Researcher: Which surface of the CHY-type domain-containing protein from Salimicrobium does this antibody cover? Here are the sequences.
Target: MDIHGIRLDDKTRCRHYHNYEDVVAIKFYCCGEYYACIKCHEEMTEHEVEVWPSERQGESGIYCGNCRKEMAVEVYKEQTECPYCAHPFNAGCRFHFPYYFE
Starting antibody, heavy then light: VH: EVQLLESGGGVVQPGGSLRLSCAASGFTLSDYDMNWVRQAPGRGLEWVSAILYPTNRTYYADSVKGRFTISRDNSKNTLYLQMNSLRAEDTAVYYCAKQEPLDEYYPKIEHLAYWGQGTLVTVSS VL: DIVMTQSPLSLPVTPGEPASISCRSSQSLLYLNGLDPLDWYLQKPGQSPQLLIYLVSNRLSGVPDRFSGSGSGTDFTLKISRVEAEDVGVYYCMQIGPVSHTFGQGTRLEIK

This is the structural model for those sequences.
């Protein structure tokens, strides 16, 4: 599985967001590729960002860098921690949902 | 240094149109989420609209939805608010504001840290 | 839709005395791990709003330590330990959403 990002560590944390909880990578709807964050995608690609439409959010699109498992977008949006490994997610993550999802 | 300067305010009749501008200096405006906030005379602050980077998705308060359009021009480093079908209740000072991450632990929560001086829009009956 | 309600709306204060401004939200602002996306602004006479305190209690650089914020969930407070003449203006709390923001009605602080 290829996870893209700038100066990624082994838990998919990038240089932009590198706190203990910043383990989530997102599959971008526009290209189908995983990036650690919106800023990584913007710095590493030339195409415009497209967000996940509401009706497609039952599909896999979120990766936990701590346990290396994928989950559906809609499952992730309801979680405070990874449902598989219990690693906490950053409480600020939902403030970035408009960059990725309708 | 970050500076924001609004212009384009004035007096307009109900039903009329006006375009506000916010010229930015000290940063590349198109790399940030930008907001319009207004303040009716003698009243409090009301958020009006935002445009997000990099999606360029736009959002509006219910009170202006369908009548106002936020946009920006990268070549001019300028934010715009196109206001159509203006009403008396749209009379206000309009501010543009730049979002800024401030907290090391929660940088994804951004704050309206930089504001322009405002431009007055008067919708006379 | 979140409504932010401030009290009092008018606050006359004798210089050197404390002041306290209440901000209440119609719904809990609390996110996981105790995060409350609530900021405080001051609009001095004739000026644009300026950020004072972010995320409930963090003073912006240059804001005097006589200002303090506290609270959680639905109830938030801004305190000024000793009011000075330069503190005159209208104070707003603001709830931060992912895109939209909601201000309280404002509290006008005046010197008696």
């Amino acid at each position: 599985m290829d996870i893209h990002g700038i100066r990624l560590d082994d838990k998919t944390r990038c240089r932009h967001y590198h706190n203990y909880e910043d383990v989530v990578a997102i599959k971008f709807y526009c290209c189908g590729e995983y990036y650690a964050c919106i800023k990584c995608h913007e710095e590493m690609t030339e195409h415009e960002v497209e967000v996940w439409p509401s009706e497609r959010q039952g599909e896999s699109g979120i990766y936990c860098g701590n346990c290396r498992k994928e989950m559906a977008v809609e499952v992730y949006k309801e979680q405070t921690e990874c449902p598989y490994c219990a690693h906490p997610f950053n409480a600020g993550c939902r403030f970035h949902f408009p960059y990725y999802f309708e | 240094e970050v500076q924001l300067l609004e212009s384009g305010g004035g007096v307009v009749q109900p039903g009329g149109s006006l375009r506000l501008s916010c010229a930015a200096s000290g940063f590349t405006l198109s790399d940030y989420d930008m907001n319009w906030v207004r303040q009716a005379p003698g009243r409090g602050l009301e958020w009006v609209s935002a445009i997000l980077y990099p999606t360029n998705r736009t959002y509006y308060a219910d009170s202006v939805k369908g009548r106002f359009t936020i946009s920006r021009d990268n070549s001019k480093n300028t934010l715009y608010l196109q206001m159509n079908s203006l009403r008396a209740e749209d009379t206000a000072v309009y501010y543009c504001a730049k979002q800024e991450p401030l907290d090391e632990y929660y940088p994804k929560i951004e704050h309206l840290a930089y504001w322009g001086q405002g431009t007055l829009v008067t919708v006379s009956s | 839709d979140i409504v932010m309600t401030q009290s009092p709306l008018s606050l006359p204060v004798t210089p050197g005395e404390p002041a306290s401004i209440s901000c209440r939200s119609s719904q809990s602002l609390l996110y996981l791990n105790g995060l409350d996306p609530l900021d405080w602004y001051l609009q001095k006479p004739g000026q644009s709003p300026q950020l004072l305190i972010y995320l409930v209690s963090n003073r912006l650089s240059g804001v005097p330590d006589r200002f303090s914020g506290s609270g959680s969930g639905t109830d938030f407070t801004l305190k000024i330990s000793r009011v000075e003449a330069e503190d005159v203006g209208v104070y707003y709390c603001m709830q931060i959403g992912p895109v939209s923001h909601t201000f309280g009605q404002g509290t006008r602080l005046e010197i008696k």

Modeller: A largely greasy, aromatic one, with target Y17, F95, P98 and Y99 prominent and the acidic E42 to one side. The heavy chain covers Y17, E42 and Y99; the light chain sits over T80, A91 and P98; both meet F95. Structures and rankings alike are computed, not measured, so every binding effect here is a prediction. Numbering runs sequentially along each chain, not by an antibody scheme.

Researcher: Start in the first light-chain loop, with Y to F at position 31. What does that tyrosine do?

Modeller: It lies against target R94 and F95. Without its hydroxyl, predicted affinity is essentially unchanged, and the template stays. F31 keeps both contacts, so the ring probably matters more than the hydroxyl.

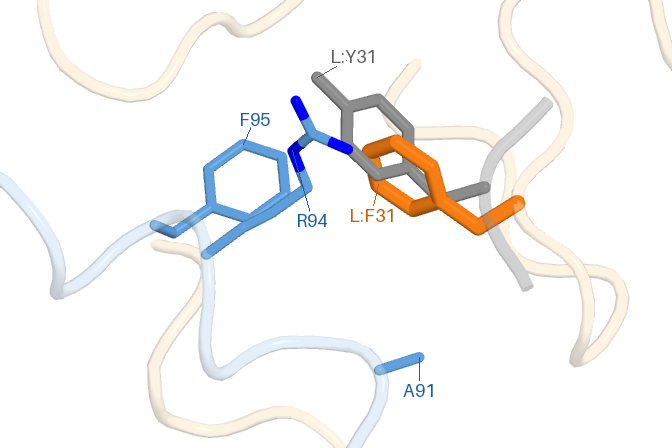
Light Y to F at position 31 near target A91, R94 and F95, with the old side chain gray, the new one orange and the target blue. Each close-up shows one of several predicted models, with close polar atoms joined by dashes; only those that persist from model to model count as bonds in the text.

Researcher: In the third light-chain loop, what about P to M at position 98?

Modeller: Light P98 rests on the target's own P98. With methionine there, the candidate is a far poorer predicted binder, so the template stands. The model doesn't settle on a reliable placement, leaving no new contacts to compare. Swapping a compact, rigid residue for a long, flexible one may be the trouble.

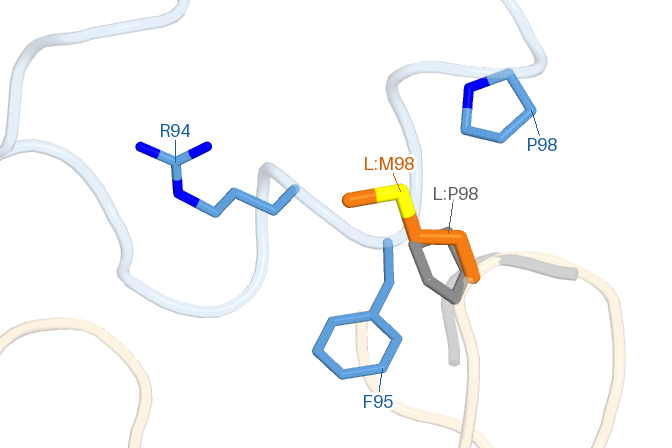
Light P to M at position 98, with target R94, F95 and P98.

Researcher: Now two heavy-chain edits together: T to N at position 55 in the second loop, and P to Y at position 107 in the third.

Modeller: T55 touches target V49 and Y99, while P107 touches Y17. Together, the edits are predicted to bind far worse, and neither is kept. Again the pose is unreliable, so the contacts can't explain the drop, nor can the blame be divided.

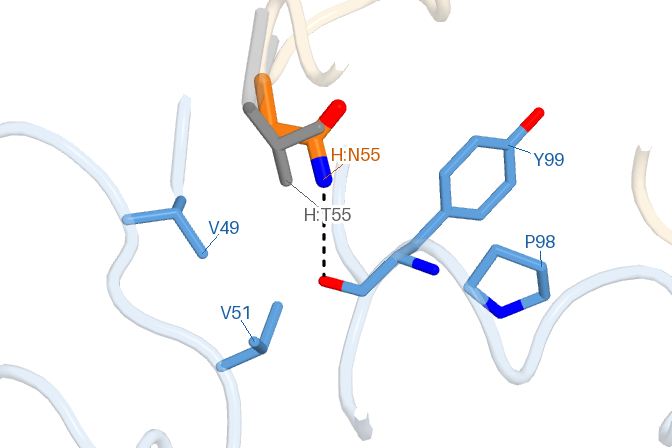
Heavy T to N at position 55, with target V49, V51, P98 and Y99.

Researcher: Back to the first light-chain loop: L to G at position 35 removes a whole side chain. What was it touching?

Modeller: Target A91. Even so, predicted affinity barely moves, and the template is retained. G35 makes no lasting contact, and light Y31 loses F95, but light L32 now reaches A91. That neighbour may make up for the missing leucine.

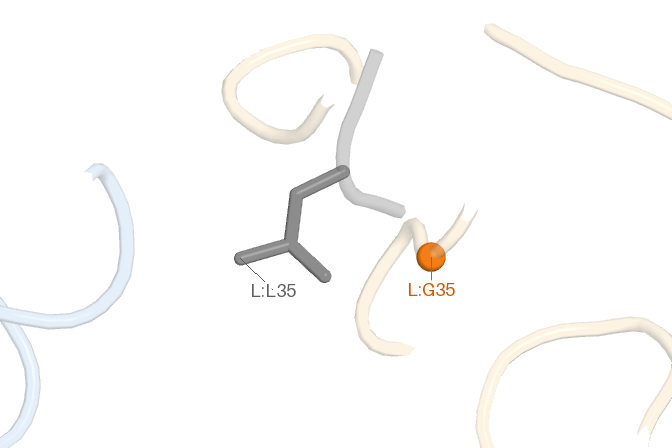
Light L to G at position 35, the old binder laid onto the new pose, with no target residue close enough to be drawn.

Researcher: Next, two arginines in the heavy chain: N to R at position 56 and Y to R at position 105.

Modeller: N56, in the second loop, has no lasting contact. Y105, in the third, hydrogen-bonds to target N19 through its backbone and also to E21. The pair is a better predicted binder and becomes the new template. Yet R56 still touches nothing lasting, and R105 only grazes N19 and N90. Elsewhere, heavy Y106 and light Y31 reach A91, light P98 adds F95, and heavy Y53 loses E42. These contacts don't clearly explain the gain, and the two edits can't be separated.

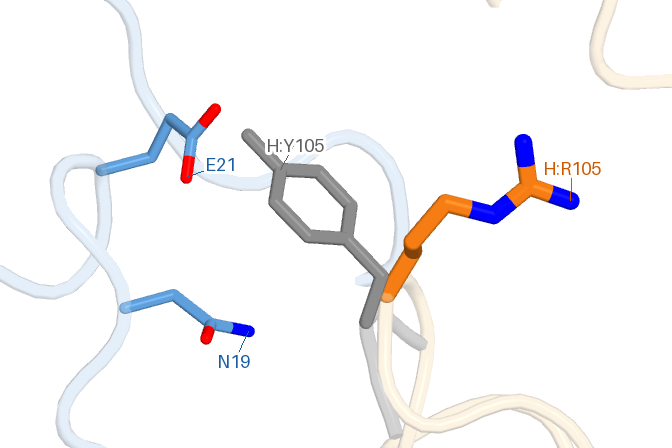
Heavy Y to R at position 105, with target N19 and E21.

Researcher: On that template, what do D to Y at position 33 and Y to Q at position 53 do, both in the heavy chain?

Modeller: D33, in the first loop, hydrogen-bonds to target Y99, which Y53, in the second, just brushes. This candidate is predicted to bind worse, so both edits are dropped. Y33 keeps the hydrogen bond and lies against Y99, and Q53 bonds to Y99 through its backbone. On contacts alone the decline is unexplained, and either edit could be responsible.

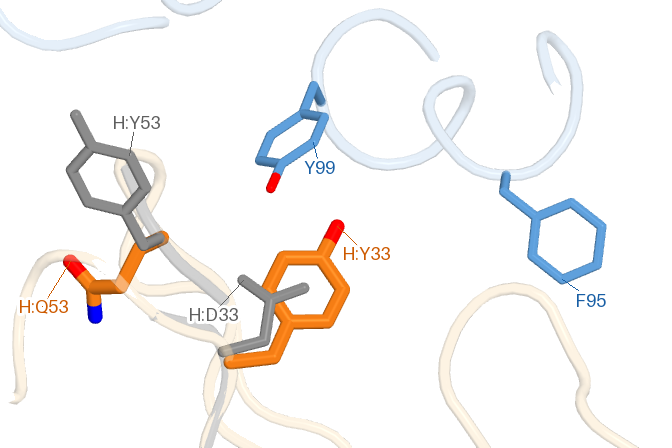
Heavy D to Y at position 33 and Y to Q at position 53, with target F95 and Y99.

Researcher: And K to Q at position 108, in the third heavy-chain loop?

Modeller: K108 nestles among target Y17, G92 and H96. Predicted affinity increases with glutamine, which joins the template. Q108 holds all three contacts and adds a hydrogen bond to D22; nearby, heavy Y53 regains E42 and heavy P54 gains Y99. A polar side chain without a charge may simply suit this pocket better.

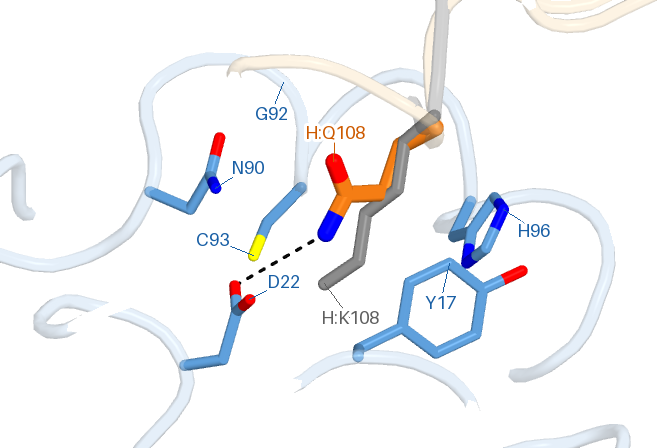
Heavy K to Q at position 108, with target Y17, D22, N90, G92, C93 and H96.

Researcher: Does the light chain need its leucine at position 32? Try L to S.

Modeller: L32 touches target T80, and so does S32. The candidate is predicted to bind about as well as the template, which doesn't change. Heavy Y53 loses E42 in this model. A small polar residue seems adequate beside T80.

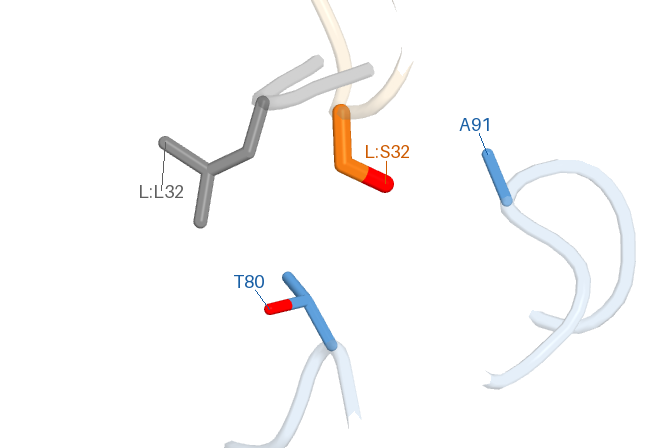
Light L to S at position 32, with target T80 and A91.

Researcher: Heavy position 53 again, this time alone: Y to W.

Modeller: In the current template, Y53 leans on target E42. The tryptophan candidate is a better predicted binder and is carried forward. W53 spreads over I38, K39, E42 and Y99, although Q108 loses its hydrogen bond to D22. The broader aromatic surface is the likely benefit.

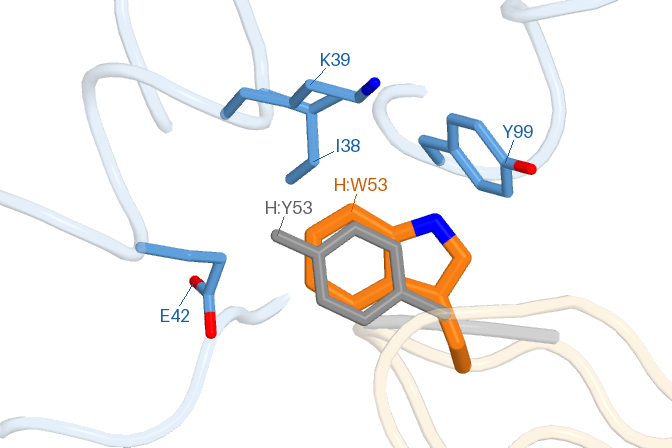
Heavy Y to W at position 53, with target I38, K39, E42 and Y99.

Researcher: Next door, P to K at position 54 puts a positive charge near E42.

Modeller: P54 touches target I38, E42 and Y99. With lysine, predicted affinity decreases sharply, and the edit is rejected. K54 does form a salt bridge with E42 and reaches V49, but it gives up Y99. Heavy R57 even gains hydrogen bonds to the backbones of P98 and F101. Perhaps a flexible, charged chain costs more here than its new bonds return.

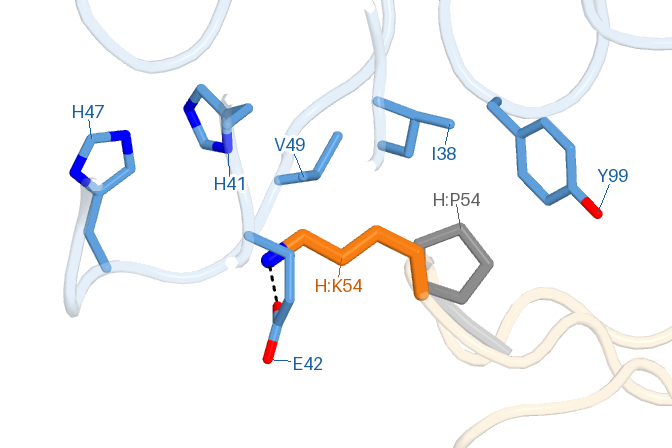
Heavy P to K at position 54, with target I38, H41, E42, H47, V49 and Y99.

Researcher: What if heavy I109, in the third loop, is trimmed: I to V?

Modeller: I109 touches target G92 and F95. The shorter side chain leaves predicted affinity level, so the template holds. V109 keeps F95 but not G92, which suggests that a greasy contact with F95 is enough.

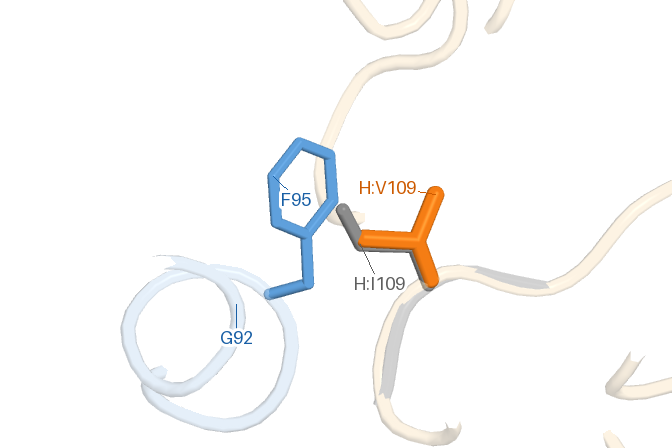
Heavy I to V at position 109, with target G92 and F95.

Researcher: And V to T at position 99, in the third light-chain loop?

Modeller: V99 sits on target P98, as does T99. There is no real change in predicted affinity, and the edit isn't adopted. Heavy R57 gains hydrogen bonds to the backbones of P98 and F101, with no visible benefit. The two side chains are similar in size, which may be why they interchange.

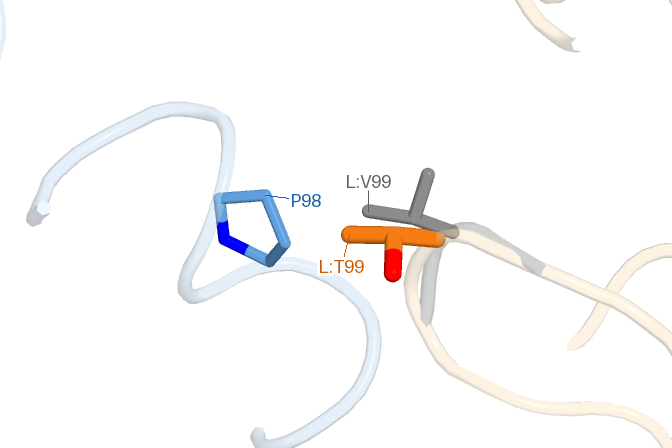
Light V to T at position 99, with target P98.

Researcher: Return to heavy position 33, now with D to F on its own.

Modeller: D33 hydrogen-bonds to target Y99 and lies against it. Phenylalanine makes a far poorer predicted binder, and the template keeps its aspartate. F33 merely skims Y99, and heavy W53 loses both I38 and Y99. Like the tyrosine tried earlier, F33 is bulkier and lacks the acidic charge; either difference could hurt.

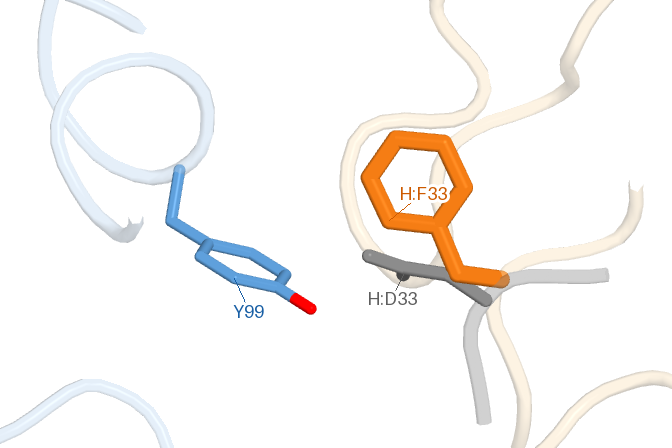
Heavy D to F at position 33, with target Y99.

Researcher: Would G to S at position 97 matter, in the third light-chain loop?

Modeller: G97 only skims target F95, and S97 does likewise. The candidate matches the template in predicted binding and doesn't replace it. Heavy R57 again gains the P98 and F101 backbone bonds. With so little contact at 97, a small addition probably has little to disturb.

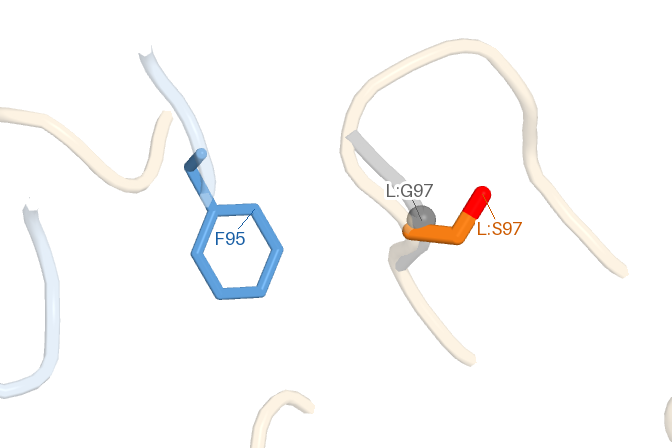
Light G to S at position 97, with target F95.

Researcher: Consider a pair across the chains: heavy Y to Q at position 59 and light P to F at position 98.

Modeller: Heavy Y59 grazes target P98; light P98 touches F95 and P98. The pair is predicted to bind far worse and is discarded. Q59 still grazes P98, while F98 touches R94 and F95 but leaves P98. Heavy W53 loses Y99, heavy P54 loses E42, and light V99 loses P98. The bulk of F98 may upset the fit, but the edits weren't separated.

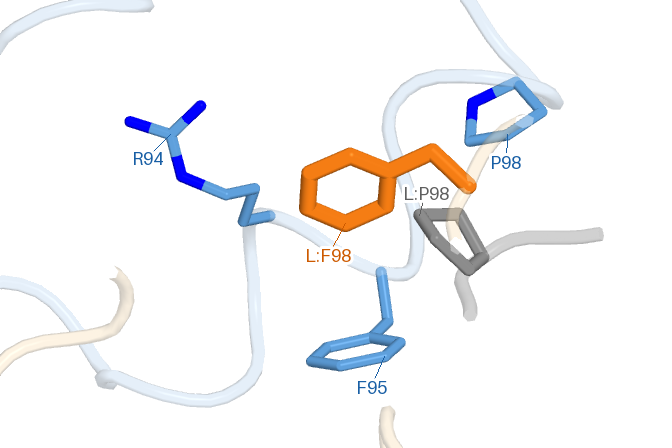
Light P to F at position 98, with target R94, F95 and P98.

Researcher: Which design comes out best overall?

Modeller: The one carrying heavy N56R, Y105R, K108Q and Y53W, with the light chain unchanged. It is a far better predicted binder than the start, with a confidently modelled interface.
Final antibody, heavy then light: VH: EVQLLESGGGVVQPGGSLRLSCAASGFTLSDYDMNWVRQAPGRGLEWVSAILWPTRRTYYADSVKGRFTISRDNSKNTLYLQMNSLRAEDTAVYYCAKQEPLDERYPQIEHLAYWGQGTLVTVSS VL: DIVMTQSPLSLPVTPGEPASISCRSSQSLLYLNGLDPLDWYLQKPGQSPQLLIYLVSNRLSGVPDRFSGSGSGTDFTLKISRVEAEDVGVYYCMQIGPVSHTFGQGTRLEIK

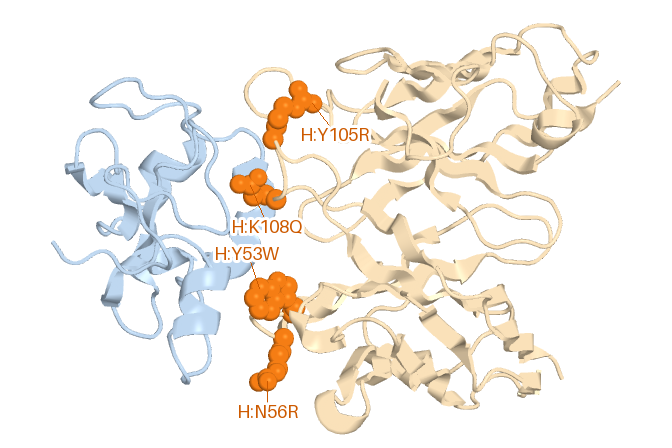
The whole final complex, target pale blue and binder pale orange, with the side chains that differ from the start as orange spheres.

Researcher: So what does this target want from a binder?

Modeller: The predictions favor a broad aromatic at heavy 53, over I38, K39, E42 and Y99, beside a compact proline at 54; lysine there fails despite its salt bridge to E42. They favor keeping aspartate at heavy 33 against Y99, since phenylalanine alone is much worse and tyrosine does worse in a pair. At heavy 108, an uncharged polar residue suits Y17, G92 and H96 better than lysine.

On the light chain, keep proline at 98: methionine alone is far worse, and phenylalanine fails alongside another edit. An aromatic at 31 and a small side chain at 99 serve well, while 32, 35 and 97 tolerate change. Heavy 109 needs only a modest greasy residue against F95.

The arginines at heavy 56 and 105 help as a pair, for reasons the contacts don't show. Changing heavy 55 and 107 together is best avoided, though which one does the harm is unknown.